# An antibody Fv against an ArsR/SmtB transcription factor

The starting design is an antibody Fv that sits across helices and adjoining loops of an ArsR/SmtB family transcription factor from Lactobacillaceae. All structures and binding effects here come from prediction rather than measurement.

Target sequence: MKKQTQATEASINVFKALADPIRLAIIRYLRQHDQALSCGEIGQAMQISKTSGSYHFKILQEAGLITVRKVGREKFVKLDRVTFDHYLIHFWQNL

Starting heavy and light chains, each numbered sequentially: VH: QVQLVQSGAEVKKPGSSVKVSCKASGGISLNQPTSWVRQAPGQGLEWMGGIIKSVDFENYAQKFQGRVTITADESSAYMELSSLRSEDTAVYYCATLVKRKGKAVMAYWGQGTLVTVSS VL: DIQMTQSPSTLSASVGDRVTITCRASQNVDDYLAWYQQKPGKAPNLLIYKADNLFTGVPSRFSGSGSGTEFTLTISSLQPDDLATYYCQQGADGNTFGQGTKVEVK

Modelled complex:
Amino acid sequence: MKKQTQATEASINVFKALADPIRLAIIRYLRQHDQALSCGEIGQAMQISKTSGSYHFKILQEAGLITVRKVGREKFVKLDRVTFDHYLIHFWQNL
Amino acid sequence: QVQLVQSGAEVKKPGSSVKVSCKASGGISLNQPTSWVRQAPGQGLEWMGGIIKSVDFENYAQKFQGRVTITADESSAYMELSSLRSEDTAVYYCATLVKRKGKAVMAYWGQGTLVTVSS
Amino acid sequence: DIQMTQSPSTLSASVGDRVTITCRASQNVDDYLAWYQQKPGKAPNLLIYKADNLFTGVPSRFSGSGSGTEFTLTISSLQPDDLATYYCQQGADGNTFGQGTKVEVK
Repeated sequence: MKKQTQATEASINVFKALADPIRLAIIRYLRQHDQALSCGEIGQAMQISKTSGSYHFKILQEAGLITVRKVGREKFVKLDRVTFDHYLIHFWQNL
Repeated sequence: QVQLVQSGAEVKKPGSSVKVSCKASGGISLNQPTSWVRQAPGQGLEWMGGIIKSVDFENYAQKFQGRVTITADESSAYMELSSLRSEDTAVYYCATLVKRKGKAVMAYWGQGTLVTVSS
Repeated sequence: DIQMTQSPSTLSASVGDRVTITCRASQNVDDYLAWYQQKPGKAPNLLIYKADNLFTGVPSRFSGSGSGTEFTLTISSLQPDDLATYYCQQGADGNTFGQGTKVEVK
């Protein structure tokens, strides 16, 4: 099997993170509000479990698609548009 | 302030379907998440599912998966329940969620729609 | 699924009494807990969200407490207008309501 490069692995992780209807909805929700939002608010607005929400936020964070800031007991998340621009705008051209 | 108006009571036969509507008025935005909750006579409240139309997402309680479809348009949300049984006789409520202190909660409720399933 | 168990199922109290209703979750729900009041023939009304926050317009005689698996709704001085069924609701794993507590005013 062909060994993947580090740059290829990072790109794969971004696409894996986006390939889920819940994570796409989280991304759309964050984009529509254009600010940091609490994880609790997002999960309840989408009416999904806290465990499911935490799982999805972790995947998005690990792919660099969101940033997380902890304030007290609450986590606030915001889109990282730089990551979207870096990996997605040029995807076709880099194949 | 926020007012949700639901469609009128319905009488249905077993095996049929019902579609209940919920119209927002008084400057309400359909960007707000909407839930559907039912209450059988003399029983408690049961969440069925919800929609957040602005992000094209619906979620359903496992009990209703495959029988319930929740949709929305610019002014209204809809809940359709198929393969009706007598135990589906209930008052069906829509509710909108509002954001408060990092939570989203069912703050505004429609008046309810009685659906009676009888032979 | 997270089950919500309320106690008592029914209580009867006099005007002015302190009333306490408990709600137990089968799993940790942190502070994802709301309380609703439902009067006969009416839709539910939100009373408390995030375990202990009063919703807009709710009288201050209502209060909530707890976190994790055990929660309490307190009515400090019961009024005739408080005749209703009260429901807790968890929002941590979907939405599950307790079976309800019917409060009768003597």

Heavy V55 and F57 lie against the target helix bearing I22, A25 and Y29. CDR-H3 meets target E41 and Q44, several heavy residues surround target Q47, and the light chain pairs charges with target K50, R73 and E74. This design is the first reference, the running best on which each trial builds.

## CDR-H2 and the charged edge

What follows from replacing G to E at position 50, I to K at position 52 and S to P at position 54 in the heavy chain? G50 grazes target Q47, I52 grazes target Y29 and A45, and S54 hydrogen-bonds to target Q32. The modelled interaction gets much weaker, and no reliable pose emerges. Charges in cramped sites, or a proline unable to donate hydrogen bonds, could be responsible.

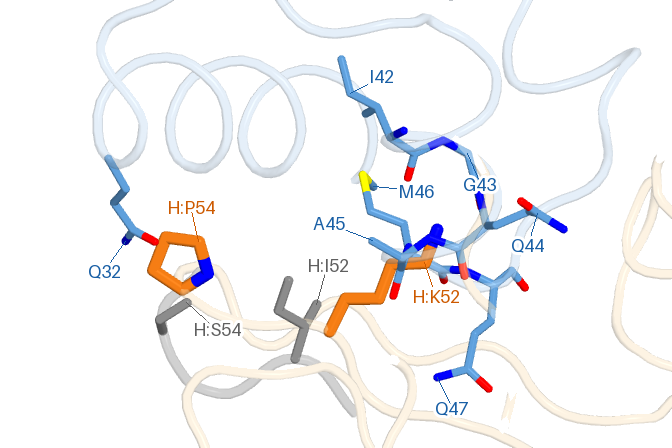
Heavy I52K and S54P are laid onto the earlier pose near target Q32, A45 and Q47, with old side chains gray, new ones orange and target residues blue. Dashes in these pictures mark polar contacts in a single prediction; the description keeps to bonds found in a majority of the models.

How does the light chain respond to D to N at position 30 and K to E at position 50? D30 forms a salt bridge with target K50, and light K50 forms one with target E74. The modelled interaction weakens. N30 only brushes target R73 and E50 finds no steady partner. Light Y32 gains a hydrogen bond to target E74, which apparently cannot make up for the lost charge pairs.

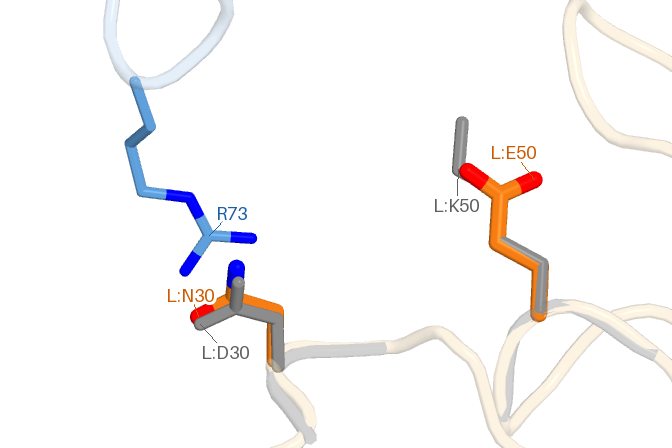
Light D30N and K50E are shown near target R73, with the old binder laid onto the new pose.

What about heavy N to D at position 31 with K to R at position 103? N31 has no steady contact, while K103 rests against target Q44. The modelled interaction gets stronger, and this becomes the reference. D31 stays off the target, whereas R103 keeps Q44 and adds a salt bridge to target E74. Arginine's reach is a plausible explanation, though the replacements are not tested separately.

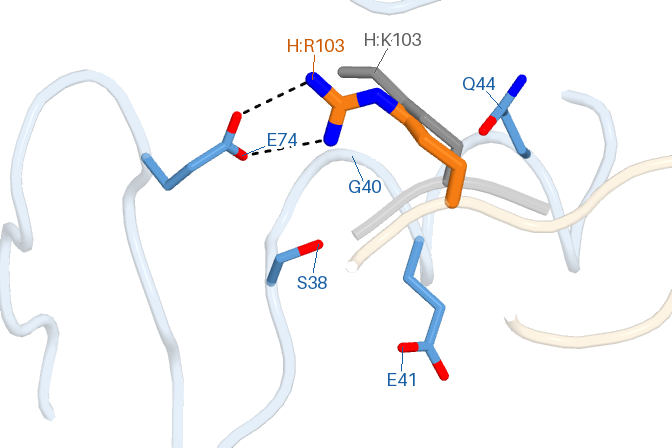
Heavy K103R is shown with target E41, Q44 and E74.

Now take light D to L at position 31 and G to A at position 91: what happens? In the reference, D31 sits near the like-charged target E74, and G91 skims target Q44. A much weaker modelled interaction results. L31 has no steady contact and A91 leans on Q44, while light D30 loses its bridge to target K50 and light Y32 leaves Q44. Disturbing these neighbours may cost more than relieving the repulsion gains.

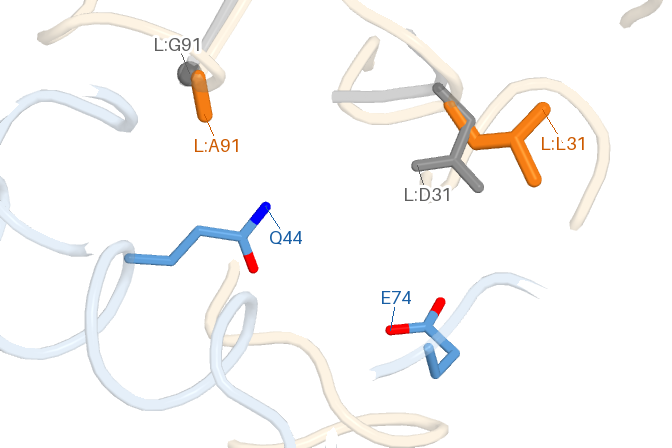
Light G91A and D31L are shown with target Q44 and E74.

## The helical face and CDR-H3

What comes of heavy S to T at position 54 and V to A at position 55? S54 hydrogen-bonds to target Q32, and V55 nestles against target A25, R28 and Y29. The modelled interaction is essentially unchanged, so the reference stays. T54 preserves the bonding, but A55 makes only glancing contact. New packing elsewhere, including heavy I52 against target Y29, may compensate.

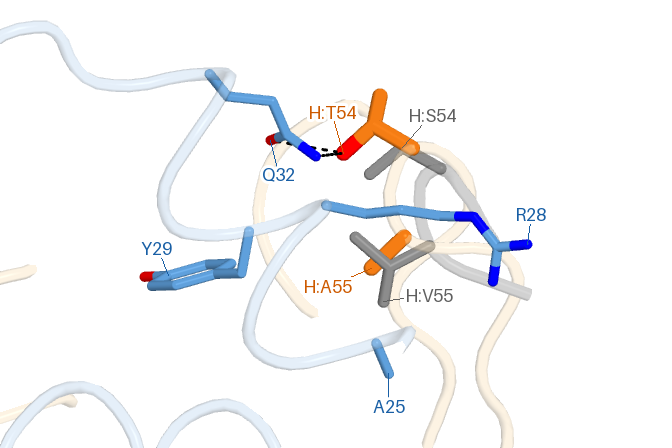
Heavy V55A and S54T are shown with target A25, R28, Y29 and Q32.

Where do heavy G to Y at position 50 and R to K at position 103 lead? G50 just reaches target Q47, and R103 contacts target Q44 and E74. The modelled interaction becomes far weaker, with no dependable pose. Since the starting design docks with K103, suspicion falls on Y50. Both larger residues tried there accompany a lost pose, suggesting a shortage of room.

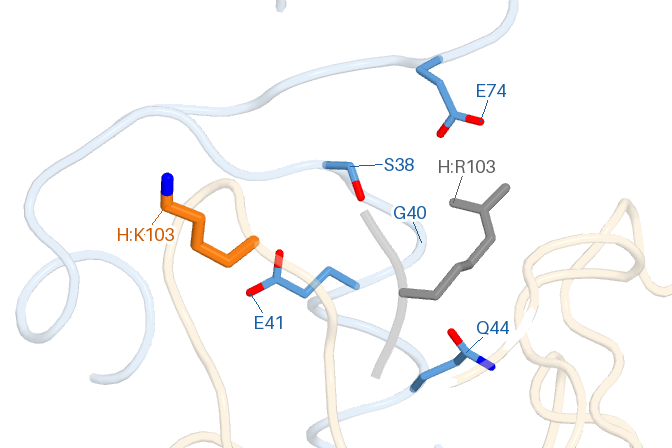
Heavy R103K is laid onto the earlier pose near target E41, Q44 and E74.

How do heavy L to F at position 97, heavy K to R at position 99 and light G to S at position 91 fare together? L97 touches target Q47, K99 meets target H33 and E41, and G91 skims target Q44. The modelled interaction strengthens, and all three enter the reference. F97 keeps the Q47 contact, R99 lies against H33 and forms a salt bridge with E41, and S91 hydrogen-bonds to Q44. These polar pairings may outweigh the backbone hydrogen bonds lost at heavy T34 and S54.

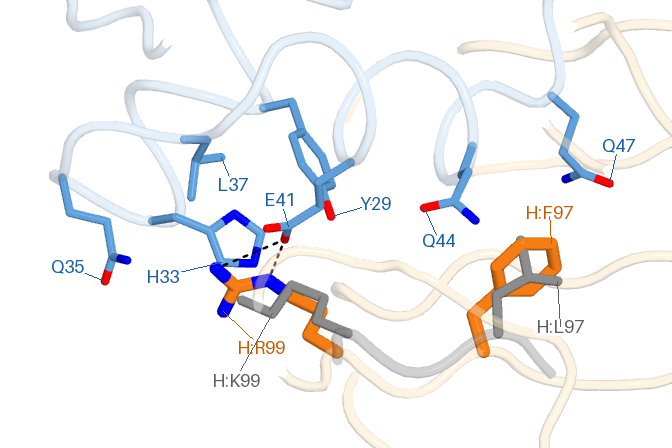
Heavy K99R and L97F are shown with target H33, E41 and Q47.

What is the effect of heavy S to T at position 54, F to L at position 97 and R to H at position 103? The old residues contact target Q32, Q47, and Q44 with E74, respectively. The modelled interaction holds level, and the reference is kept. T54 adds a backbone hydrogen bond to Q32, L97 still touches Q47, and H103 hydrogen-bonds to Q44. The E74 salt bridge goes, but light Y32 now bonds to E74, so that bridge seems replaceable in this combination.

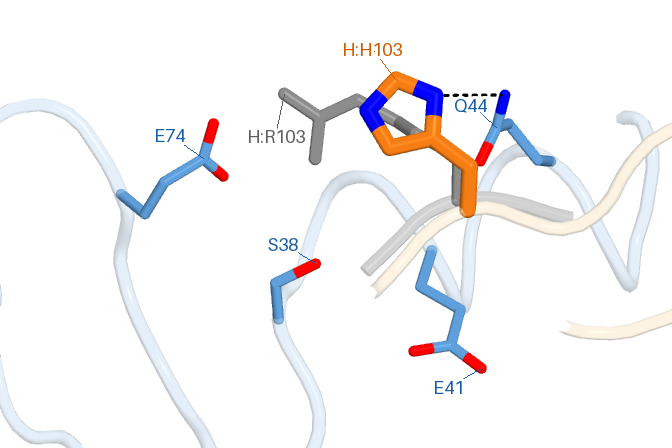
Heavy R103H is shown with target Q44 and E74.

And heavy I to L at position 51 with V to I at position 55? I51 grazes target Q47, while V55 covers target A25, R28 and Y29 and bonds to R28 through its backbone. Little changes in the modelled interaction, and neither replacement is kept. L51 remains marginal, and I55 covers the same residues without the hydrogen bond. The extra carbon apparently finds nothing more to fill.

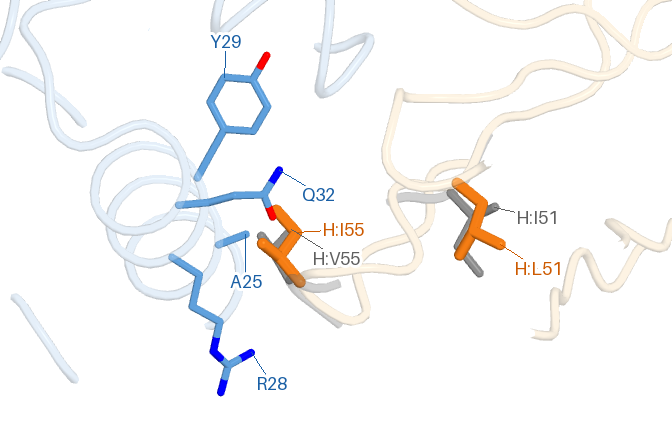
Heavy V55I and I51L are shown with target A25, R28 and Y29.

## Around target A45, Q47 and K50

What happens with heavy P to G at position 33 and light A to L at position 92? P33 sits against target A45, and A92 lightly touches target S49 and K50. The modelled interaction gets weaker. L92 packs against K50, but G33 has no steady contact. Giving up proline's nonpolar surface and rigidity may be the cost, although leucine could share the blame.

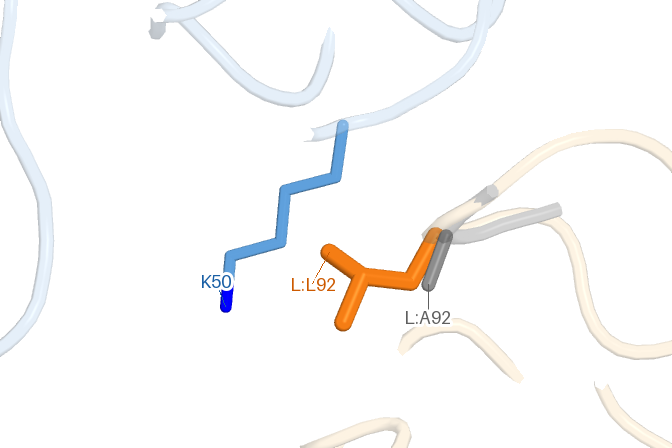
Light A92L is shown with target K50.

How about heavy P to V at position 33, heavy I to L at position 52 and light Y to N at position 32? P33 touches target A45, I52 now fits among target Y29, A45 and M46, and Y32 covers target G40 and Q44. This trial greatly weakens the modelled interaction. V33 reaches A45 and Q47, but L52 retains only Y29, and N32 trades ring packing for a hydrogen bond to Q44. Lost close packing is a likely cause.

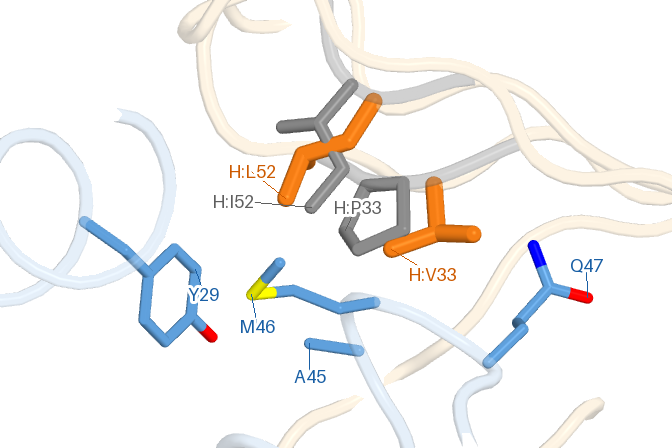
Heavy I52L and P33V are shown with target Y29, A45, M46 and Q47.

What do heavy F to V at position 97, R to K at position 99 and R to N at position 103 bring? F97 lies against target Q47, R99 against target H33 and E41, and R103 against target Q44 and E74. The modelled interaction is much weaker. K99 keeps the same contacts and N103 bonds to Q44 without reaching E74, while V97 leaves the target. Heavy P33 loses target A45, and heavy S35 and W47 lose their bonds to Q47, suggesting a wider loosening.

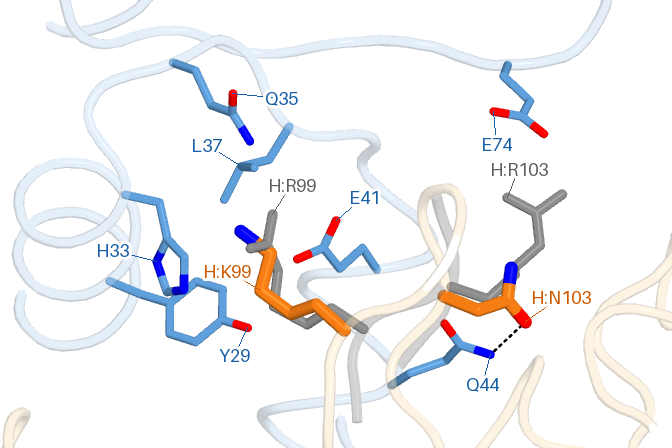
Heavy R99K and R103N are shown with target H33, E41, Q44 and E74.

## CDR-L3 and the facing heavy loops

What results from heavy S to G at position 35 and light G to T at position 94? S35 hydrogen-bonds to target Q47, and G94 makes a backbone hydrogen bond with target I48. The modelled interaction stays about the same, as does the reference. Both bonds disappear, and T94 only brushes Q47. Heavy N59 may offset this by touching Q47 and bonding to the backbone of target M46.

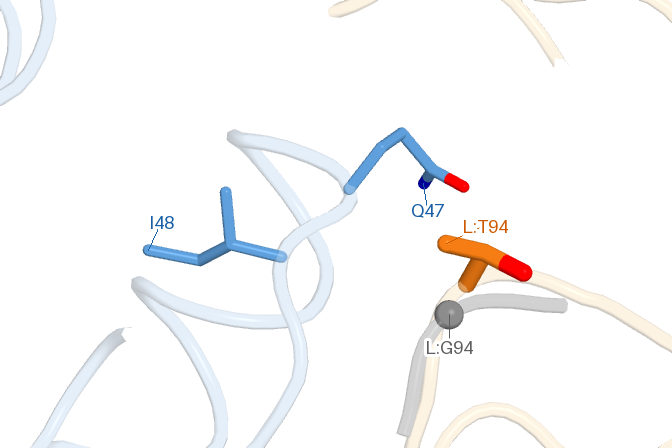
Light G94T is shown with target Q47 and I48.

What about light G to P at position 94 with N to T at position 95? G94 has its backbone bond to target I48, and N95 scarcely reaches target Q47. A stronger modelled interaction makes this the new reference. P94 lies along target Q47, I48 and S49, and T95 bonds to Q47 through side chain and backbone. Heavy S35 and W47 give up their Q47 bonds, so the light loop seems to take over, perhaps helped by proline's stiffness.

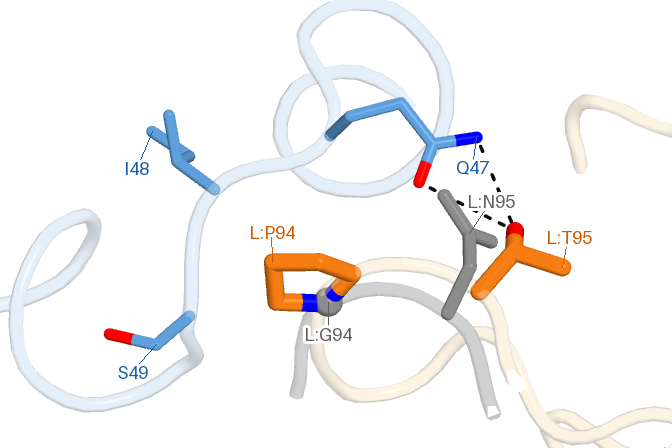
Light G94P and N95T are shown with target Q47, I48 and S49.

How do heavy S to Y at position 35 and A to Y at position 104 fare? S35 now only skims target Q47, while A104 touches target A45 and bonds to target Q44 through its backbone. The modelled interaction weakens. Y35 bonds to the backbone of Q44 and A45, and Y104 spreads across target Y29, E41, Q44 and A45. However, heavy V55, R99 and G102 lose contacts with target A25, H33 and S38, respectively, so the rings may displace a better fit.

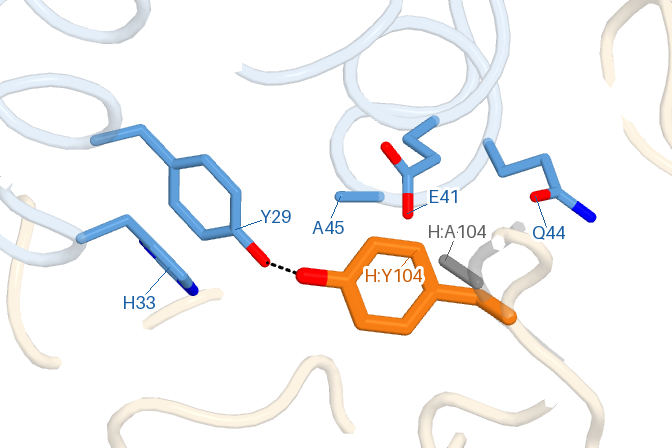
Heavy A104Y is shown with target Y29, E41, Q44 and A45.

What follows from heavy V to F at position 55 and light T to P at position 95? V55 rests on target A25, R28 and Y29, and T95 hydrogen-bonds to target Q47. The modelled interaction weakens sharply. F55 shifts from A25 toward target Q32, heavy I52 loses Y29 and A45, and heavy S54 loses Q32. P95 touches Q47 without bonding, though heavy S35 and W47 regain their bonds to it. Crowding by the ring and the loss of threonine's bonds may both contribute.

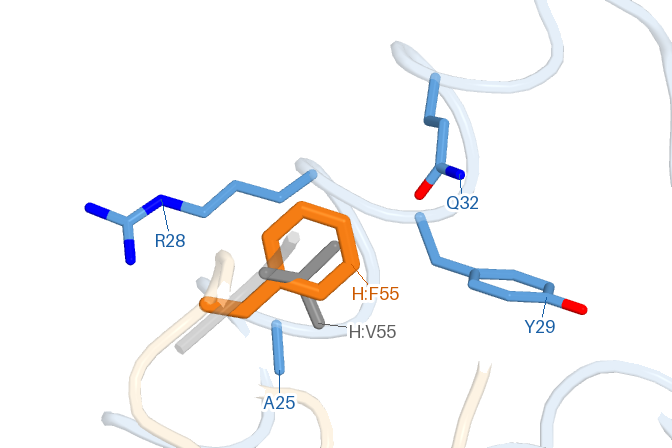
Heavy V55F is shown with target A25, R28, Y29 and Q32.

## What the target asks of a binder

The best design carries heavy D31, F97, R99 and R103 with light S91, P94 and T95. Its modelled interaction is much stronger than that of the starting design, and its interface is confidently predicted.

Final sequences: VH: QVQLVQSGAEVKKPGSSVKVSCKASGGISLDQPTSWVRQAPGQGLEWMGGIIKSVDFENYAQKFQGRVTITADESSAYMELSSLRSEDTAVYYCATFVRRKGRAVMAYWGQGTLVTVSS VL: DIQMTQSPSTLSASVGDRVTITCRASQNVDDYLAWYQQKPGKAPNLLIYKADNLFTGVPSRFSGSGSGTEFTLTISSLQPDDLATYYCQQSADPTTFGQGTKVEVK

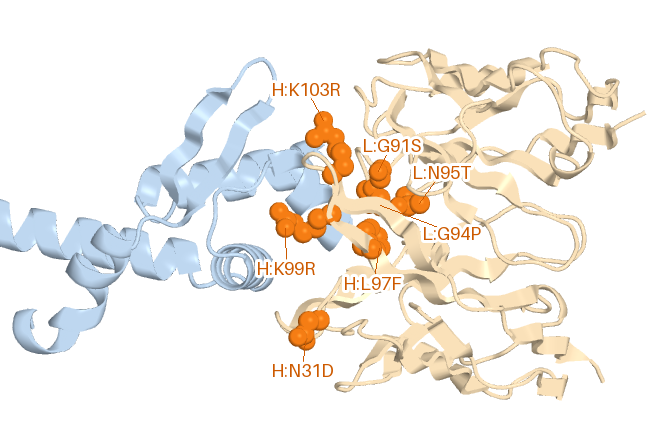
The whole final complex is shown with the target pale blue, the binder pale orange and side chains that differ from the start as orange spheres.

The predictions favor closely fitted nonpolar residues against target I22, A25, Y29, A45 and M46, supplied by heavy P33, I52, V55 and F57. Position 55 appears to accept small or branched side chains. Charges are best matched, with heavy R99 facing target E41, heavy R103 facing target E74, and light D30 facing target K50 and R73. Target Q44 suits the ring of light Y32 beside the hydroxyl of light S91, and the loop at target Q47 suits light P94 with the hydrogen-bonding T95.

Most replacements arrive in groups, so the cautions are inferences too. The predictions argue against enlarging heavy G50, putting aromatic rings at heavy positions 35, 55 and 104, stripping away close packing, and breaking the light chain's charge pairs. A new contact seems to help only when the surrounding fit survives.